The target is a UL30 family ribosomal protein from a Candidatus Aenigmatarchaeota archaeon, or possibly one domain of it: MMIAVVRIRGSVGTRTDVEDALIQMGLKEQHSCVVVPQIPSYLGVLRKVKDYVTWGVVGEDVAKKLLVAKKLKHSDDKTNPYKGLVFHLAPPRKGFKNSIKTPYPRGELGDRKNTIGELIERMI

The starting binder is a nanobody: EVQLVESGGGLVQAGESLRLSCAASGSVSDIYFVGWYRQPPGKQREGVAAILSTGFPLYAESVKGRFAISKANAKNTVYLQMNSLRPEDTAVYYCKVYTPKSGYWGQGTQVTVSS

Predicted starting complex, target first:
Amino acid sequence: MMIAVVRIRGSVGTRTDVEDALIQMGLKEQHSCVVVPQIPSYLGVLRKVKDYVTWGVVGEDVAKKLLVAKKLKHSDDKTNPYKGLVFHLAPPRKGFKNSIKTPYPRGELGDRKNTIGELIERMI
Amino acid sequence: EVQLVESGGGLVQAGESLRLSCAASGSVSDIYFVGWYRQPPGKQREGVAAILSTGFPLYAESVKGRFAISKANAKNTVYLQMNSLRPEDTAVYYCKVYTPKSGYWGQGTQVTVSS
């Protein structure tokens, strides 16, 4: 099981400190997706960028689909095989169902729980 | 606003166990995640364990296999079971709750592990 993060809001009007954090995560563009390190310190980074991303837990099946769809290979890092990989996804088919400015479940932002895999599959 | 009450700290010998509790009250319906952090004497605060809203746990490498984080949703309480304690686990342990709005810290509970 892994934590995937998808950037769903673009750069226009984004505060400089938030944009810098997104770039450091590898989320330079709208619809970019990364698998983040599974350590407690990264939760603070998610909190900082919470209004621009959605995240959740995915199984290895979704992560493998990302690698295949984008023709990418695992990194050499033993603790994070997705380290340094950025998946540039398409906008979701049928669009976002809710506001991209409001937290899940009333909107699309933030902790998406176990539904992040369904979103990612609509964006491959 | 979220209020946190930590408990369960104390003095133990190496190899023993402790269970820390963090009970949250107030506006607790929106918690994104709960984390445990520690500050060893003379060192910077470091992340120890965290639990996502789904129950998915995260651990620092130094505590994997020895510590277990869990939550009781009906009580809005998160537990940190600390087994096989070592002197280097000596620290003030802090609970932190993250919501969409803000992060909230507990006051800390002292854990001291003697050899």
């Amino acid at each position: 099981m892994m934590i995937a993060v998808v950037r769903i809001r673009g750069s226009v009007g984004t505060r400089t400190d938030v944009e810098d954090a997104l770039i450091q995560m590898g989320l330079k563009e709208q619809h970019s997706c990364v698998v983040v390190p599974q350590i407690p310190s990264y939760l603070g980074v998610l909190r900082k960028v919470k209004d621009y991303v959605t995240w959740g837990v995915v199984g290895e099946d979704v992560a493998k689909k990302l690698l295949v769809a984008k023709k990418l290979k695992h990194s050499d890092d033993k603790t994070n095989p997705y380290k340094g990989l950025v998946f540039h996804l398409a906008p979701p088919r049928k669009g976002f169902k809710n506001s991209i400015k409001t937290p899940y479940p009333r909107g699309e932002l933030g902790d998406r729980k176990n539904t992040i895999g369904e979103l990612i599959e609509r964006m491959i | 606003e979220v209020q946190l009450v930590e408990s369960g700290g104390g003095l133990v010998q190496a190899g023993e166990s402790l269970r820390l509790s963090c009970a949250a009250s107030g506006s607790v319906s929106d918690i994104y995640f709960v984390g445990w952090y520690r500050q060893p004497p003379g060192k910077q605060r470091e992340g120890v364990a965290a639990i996502l809203s789904t129950g998915f746990p995260l651990y620092a490498e130094s505590v994997k296999g020895r510590f277990a984080i869990s939550k009781a949703n009906a009580k809005n309480t998160v537990y940190l079971q600390m087994n096989s304690l070592r002197p280097e686990d000596t620290a003030v342990y802090y609970c932190k709750v993250y919501t969409p709005k803000s992060g909230y810290w507990g006051q800390g509970t002292q854990v001291t592990v003697s050899s």

The site includes a helical stretch of the target carrying P40, L43, L46, R47 and K50, strand residues I3, W55 and V57, and loop residues Q38, I39, D111 and K113. The nanobody's CDR1 places Y32 and F33 against the helix, CDR2 covers a largely nonpolar patch around I3 and reaches D111, and CDR3 meets R47 and K50. Numbering is sequential along each chain and follows no antibody scheme.

All structures and outcomes here are predictions, with no measured affinities behind them. Each variant is made from, and compared with, the incumbent, the best design so far.

## Variant 1

The binder swaps F33→A, L58→F and P100→T together give much lower predicted affinity. In the incumbent, F33 and L58 both touch target L43, and P100 has a backbone hydrogen bond to target K50. The variant cannot be placed reliably, so no single swap can be blamed.

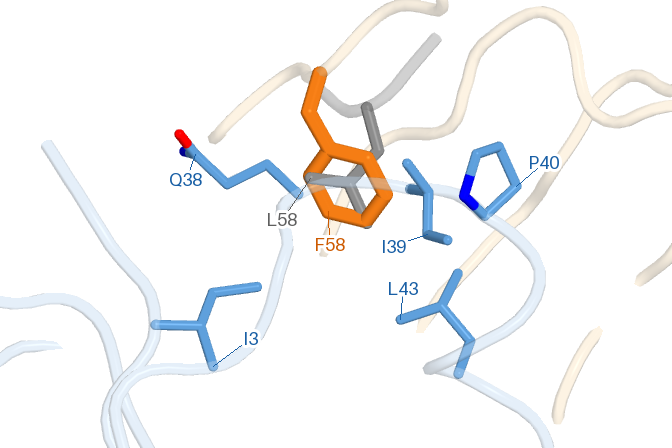
L58→F beside target I3, Q38, I39, P40 and L43, with the old side chain gray, the new one orange and target residues blue. Throughout, dashed lines are the polar contacts of just the one model drawn; the discussion ignores those that don't recur across predictions.

## Variant 2

Combining Y32→I, P100→D and G103→Y is predicted to be very damaging. Binder Y32 had rested against target K50, W55 and D111. Losing its ring may matter, but there is no dependable model of the new contacts.

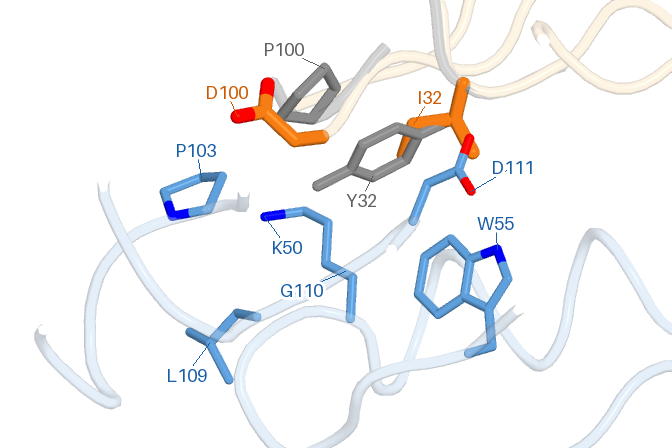
Y32→I and P100→D, laid onto the incumbent's pose near target K50, W55 and D111.

## Variant 3

S102→D is predicted to be tolerated, with affinity about unchanged. The serine only grazed target R47, whereas aspartate forms a salt bridge with it. However, binder K101 loses its backbone hydrogen bond to R47, and binder L52 leaves target L43. Gain and losses may cancel, and the swap is not kept.

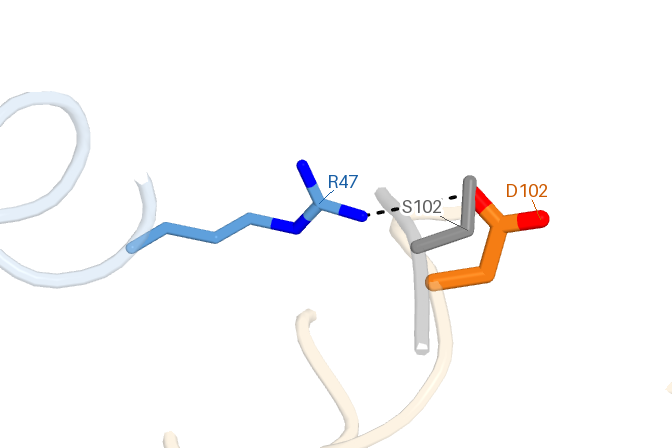
S102→D beside target R47.

## Variant 4

With Y98→W, P100→G and S102→R, predicted affinity is far lower. Binder Y98 had lain against target R47, and now no clear binding mode emerges. Glycine could loosen CDR3, and arginine could repel R47, but these effects are not separated.

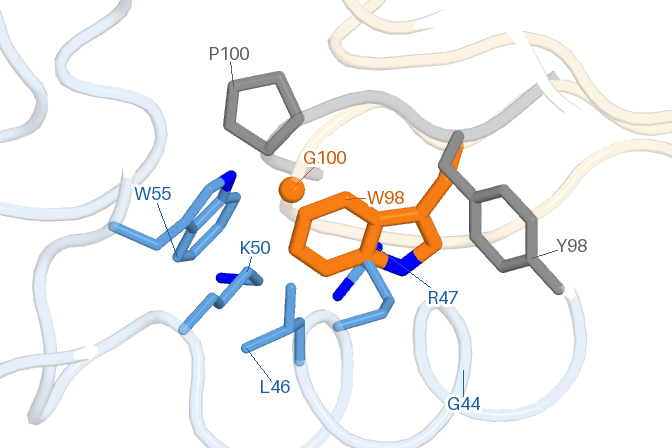
Y98→W and P100→G, overlaid near target R47, K50 and W55.

## Variant 5

F33→L, L52→M and Y98→Q are jointly predicted to be severely damaging. The original side chains span all three CDRs and between them touch target I3, L43 and R47. Where their replacements sit is uncertain, leaving the cause open.

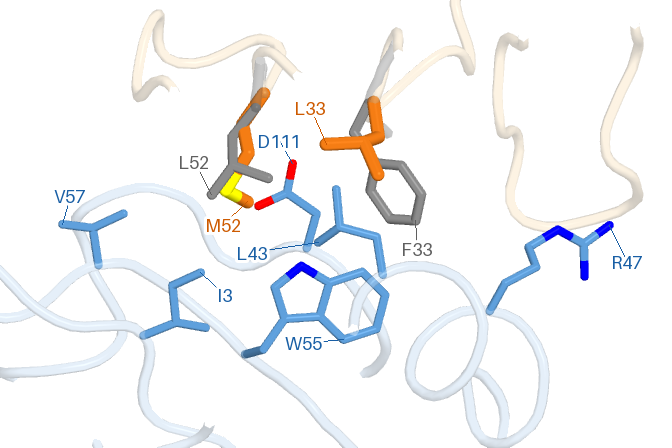
L52→M and F33→L, overlaid near target I3, L43, R47 and W55.

## Variant 6

After L58→S, Y59→W and P100→V, predicted affinity is much lower. Binder L58 had covered target I3, Q38, I39, P40 and L43, while Y59 only skirted that patch. A small polar serine probably covers it poorly, though no trustworthy complex supports that reading.

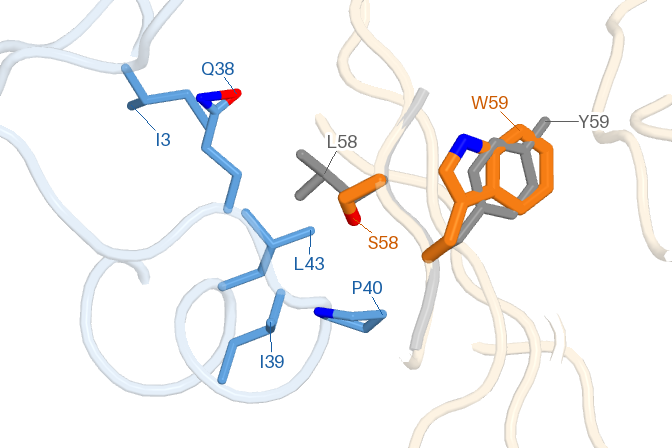
L58→S and Y59→W, overlaid near target I3, Q38, P40 and L43.

## Variant 7

L58→K alone is predicted to be highly damaging. The binder no longer docks convincingly. The likely reason is that lysine brings a charge to the greasy target surface around I3, P40 and L43, where shedding its water would be costly.

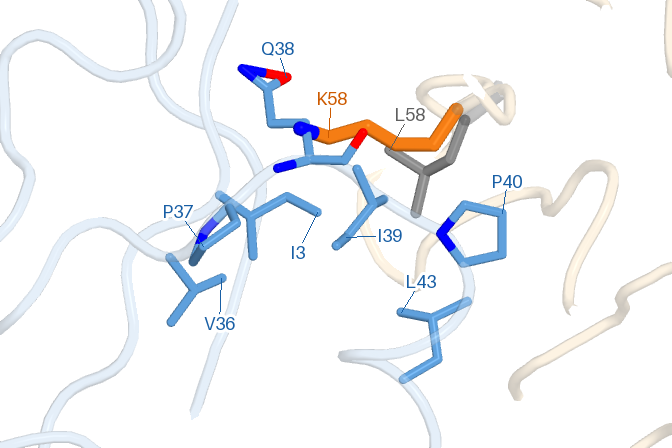
L58→K, overlaid near target I3, Q38, I39, P40 and L43.

## Variant 8

F33→W sharply lowers predicted affinity. Phenylalanine sat against target L43, and the larger indole may not fit there, although its position is unresolved. The starting design remains the incumbent.

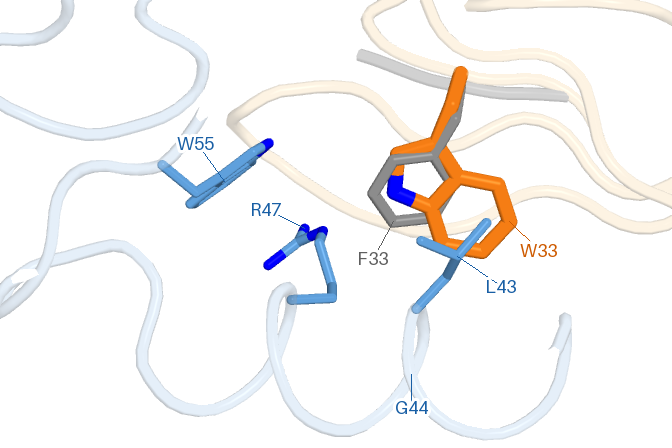
F33→W, overlaid near target L43, G44, R47 and W55.

## Variant 9

With Y32→F, F56→T and L58→F, predicted affinity is much higher. Binder F32, lacking the hydroxyl, leaves target D111, keeps K50 and W55, and adds L46 and R47. Binder F58 covers the same patch as leucine did, now with a broad ring. At position 56, packing against target M1, I3, Q38 and V57 gives way to a threonine hydrogen bond with D111.

The neighbours adjust too. Binder T54 takes over from S53 in hydrogen bonding to target D111 and stops packing against K113, while binder L52 trades target I3 for W55 and D111. Rings on nonpolar surface and hydroxyls beside a carboxylate plausibly explain the gain, but the credit belongs to the set. All three swaps enter the new incumbent.

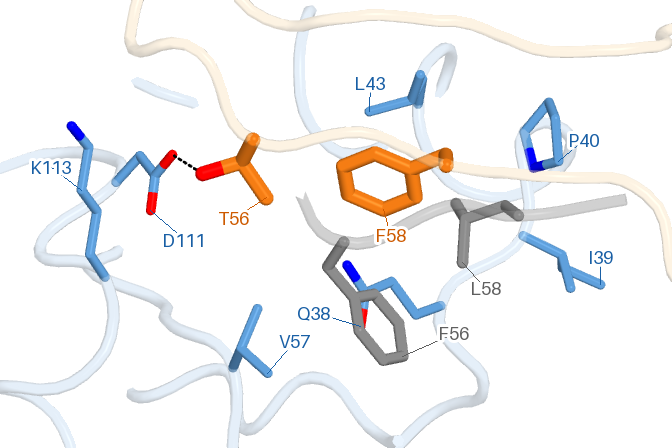
L58→F and F56→T with target Q38, P40, L43, V57, D111 and K113.

## Variant 10

F58→R is predicted to be very damaging. The ring's contacts around target I3, P40 and L43 give way to no credible arrangement. As with lysine, this patch appears to disfavor a positive charge.

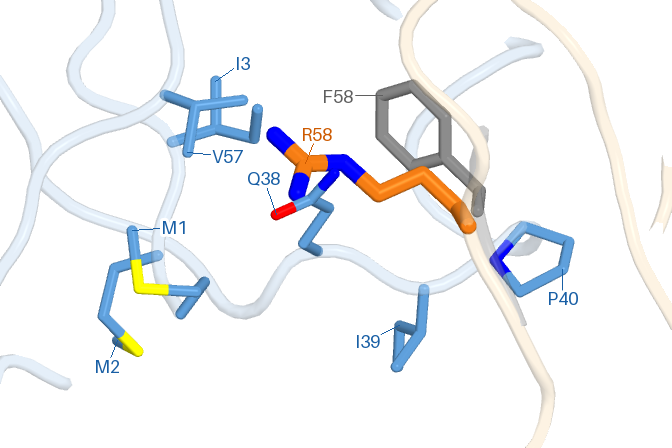
F58→R, overlaid near target I3, Q38, I39 and P40.

## Variant 11

For P57→L, predicted affinity is far lower. Proline had a backbone hydrogen bond to target Q38, and the leucine variant has no settled placement. Leucine could make such a bond too, so proline's value may lie in holding the backbone steady between binder T56 and F58.

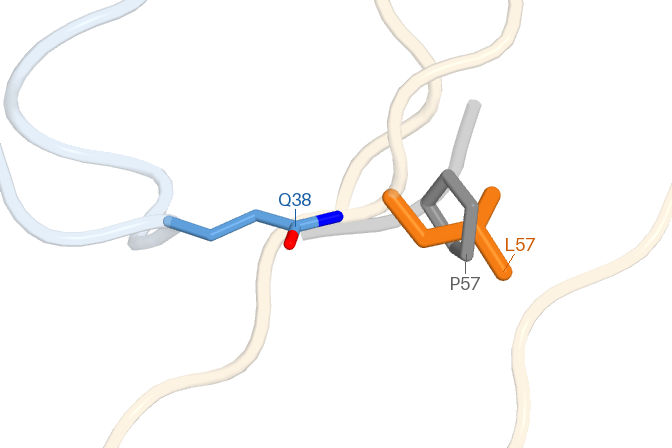
P57→L, overlaid beside target Q38.

## Variant 12

Together, F33→Y, T54→I and T56→S are predicted to be strongly damaging. Both threonines had hydrogen bonded to target D111, and binder F33 had touched target L43 and R47. Isoleucine has no hydroxyl to offer, which makes it a suspect, but three swaps and an uncertain structure allow no verdict.

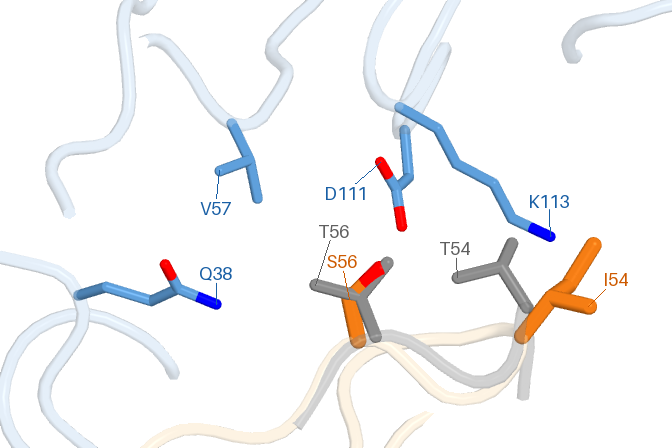
T56→S and T54→I, overlaid near target D111 and K113.

## Variant 13

F32→L gives lower predicted affinity. Leucine keeps target R47 and K50 but misses L46 and W55. Packing also disappears between binder L52 and target L43, and between binder P100 and target K50. The ring seems to span a surface that leucine only partly fills, and F32 stays.

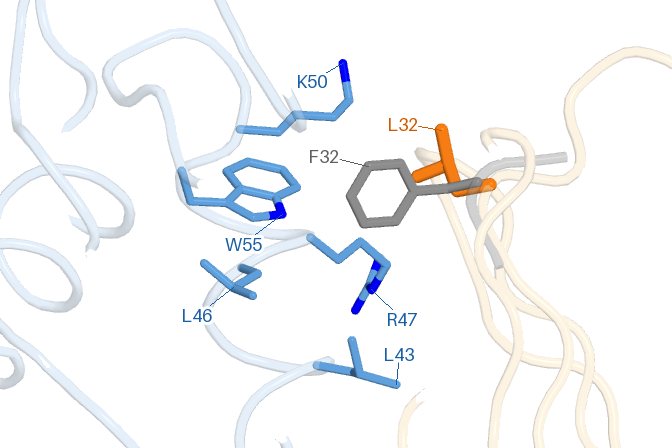
F32→L with target L43, L46, R47, K50 and W55.

## Variant 14

F58→V leaves predicted affinity much lower. No reliable complex forms in the model. Valine is nonpolar but probably too short to stretch from target I3 to P40 and L43, as both leucine and phenylalanine do.

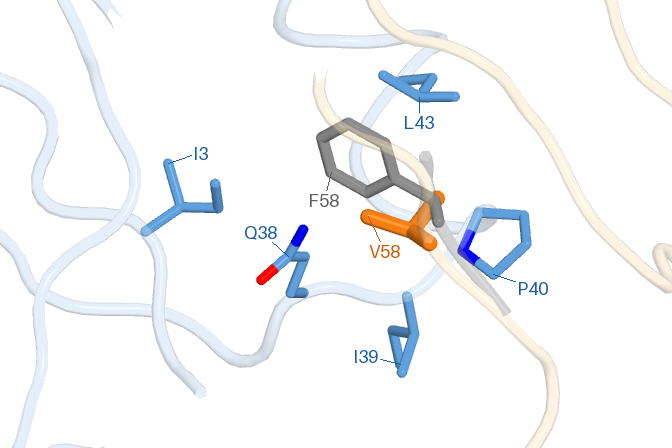
F58→V, overlaid near target I3, Q38, I39, P40 and L43.

## Variant 15

F33→A is predicted to be advantageous, and it joins the incumbent. Alanine keeps target L43 but gives up R47, and binder T99 loses its backbone hydrogen bond to R47. In return, binder A50 and Y98 reach target L43, and binder F58 adds target L46. Removing bulk seems to let the neighbours close around the helix, consistent with the poor result for tryptophan here.

Variant 1 also contained A33 and F58. Its result may therefore reflect P100→T, or the absence of F32 and T56: a swap cannot be judged from its group alone.

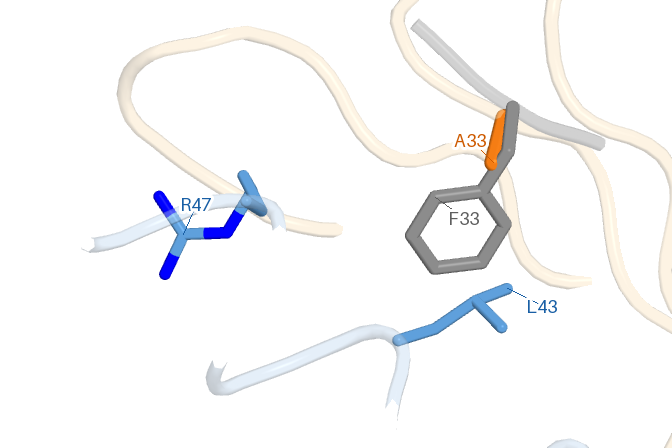
F33→A beside target L43 and R47.

## Variant 16

With F32→Y, A50→Y and F58→S, predicted affinity falls steeply. Binder A50 and F58 had both met target L43. Tyrosine at 50 might crowd it, while serine at 58 might leave it exposed, but the new contacts cannot be assigned.

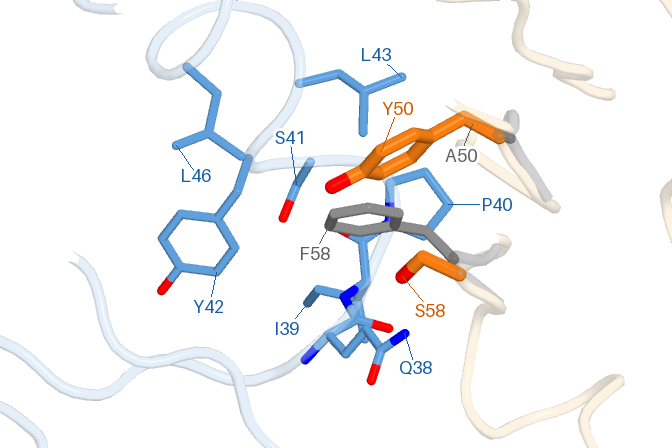
F58→S and A50→Y, overlaid near target P40, L43 and L46.

## Variant 17

The set F32→M, L52→I and F58→W is predicted to be severely damaging, so the incumbent stands. Binder F32 and L52 had shared target W55, and F58 had covered the patch around target P40. The variant finds no well-defined fit. All three replacements remain hydrophobic, which suggests that shape matters as well.

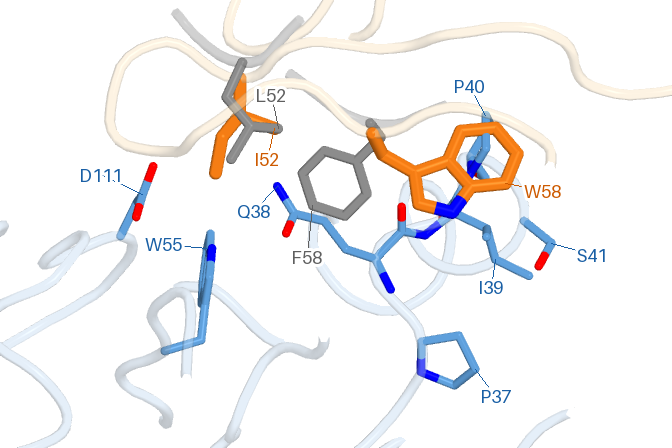
F58→W and L52→I, overlaid near target Q38, P40, W55 and D111.

## The final design and its site

The best design is variant 15, with Y32→F, F33→A, F56→T and L58→F, and its predicted affinity is much higher than that of the start.

Its sequence is: EVQLVESGGGLVQAGESLRLSCAASGSVSDIFAVGWYRQPPGKQREGVAAILSTGTPFYAESVKGRFAISKANAKNTVYLQMNSLRPEDTAVYYCKVYTPKSGYWGQGTQVTVSS

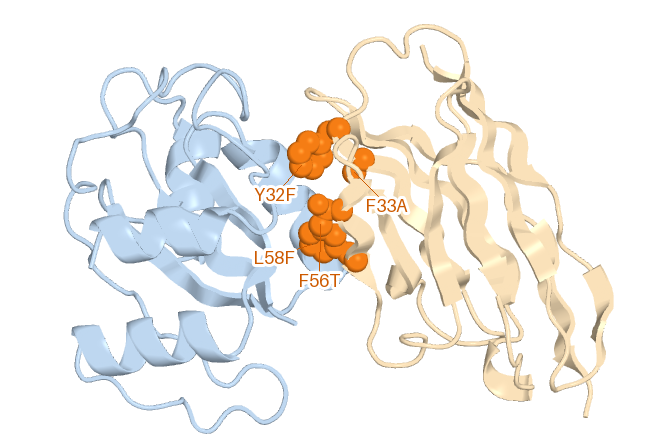
The final complex, with the target pale blue, the binder pale orange and side chains that differ from the start as orange spheres.

The predictions favor phenylalanine at two binder positions: 58, over target I3, Q38, I39, P40, L43 and L46, and 32, against target L46, R47, K50 and W55. With these in place, they favor a small alanine at 33, apparently letting binder A50 and Y98 gather around target L43.

Polar contacts border this core. The hydroxyls of binder T54 and T56 pair with target D111. Backbone hydrogen bonds tie binder P57 and Y59 to target Q38, and binder P100 and K101 to target R47. Every variant that replaces P100 fares badly, though none changes it alone.

The predictions argue against a positive charge or a short side chain at binder position 58, leucine in place of F32 or P57, and extra bulk at 33. An added salt bridge to target R47 brings no predicted gain in the one setting tried. What they favor overall is a closely fitted nonpolar surface around the target's helix, with hydrogen bond partners at its rim.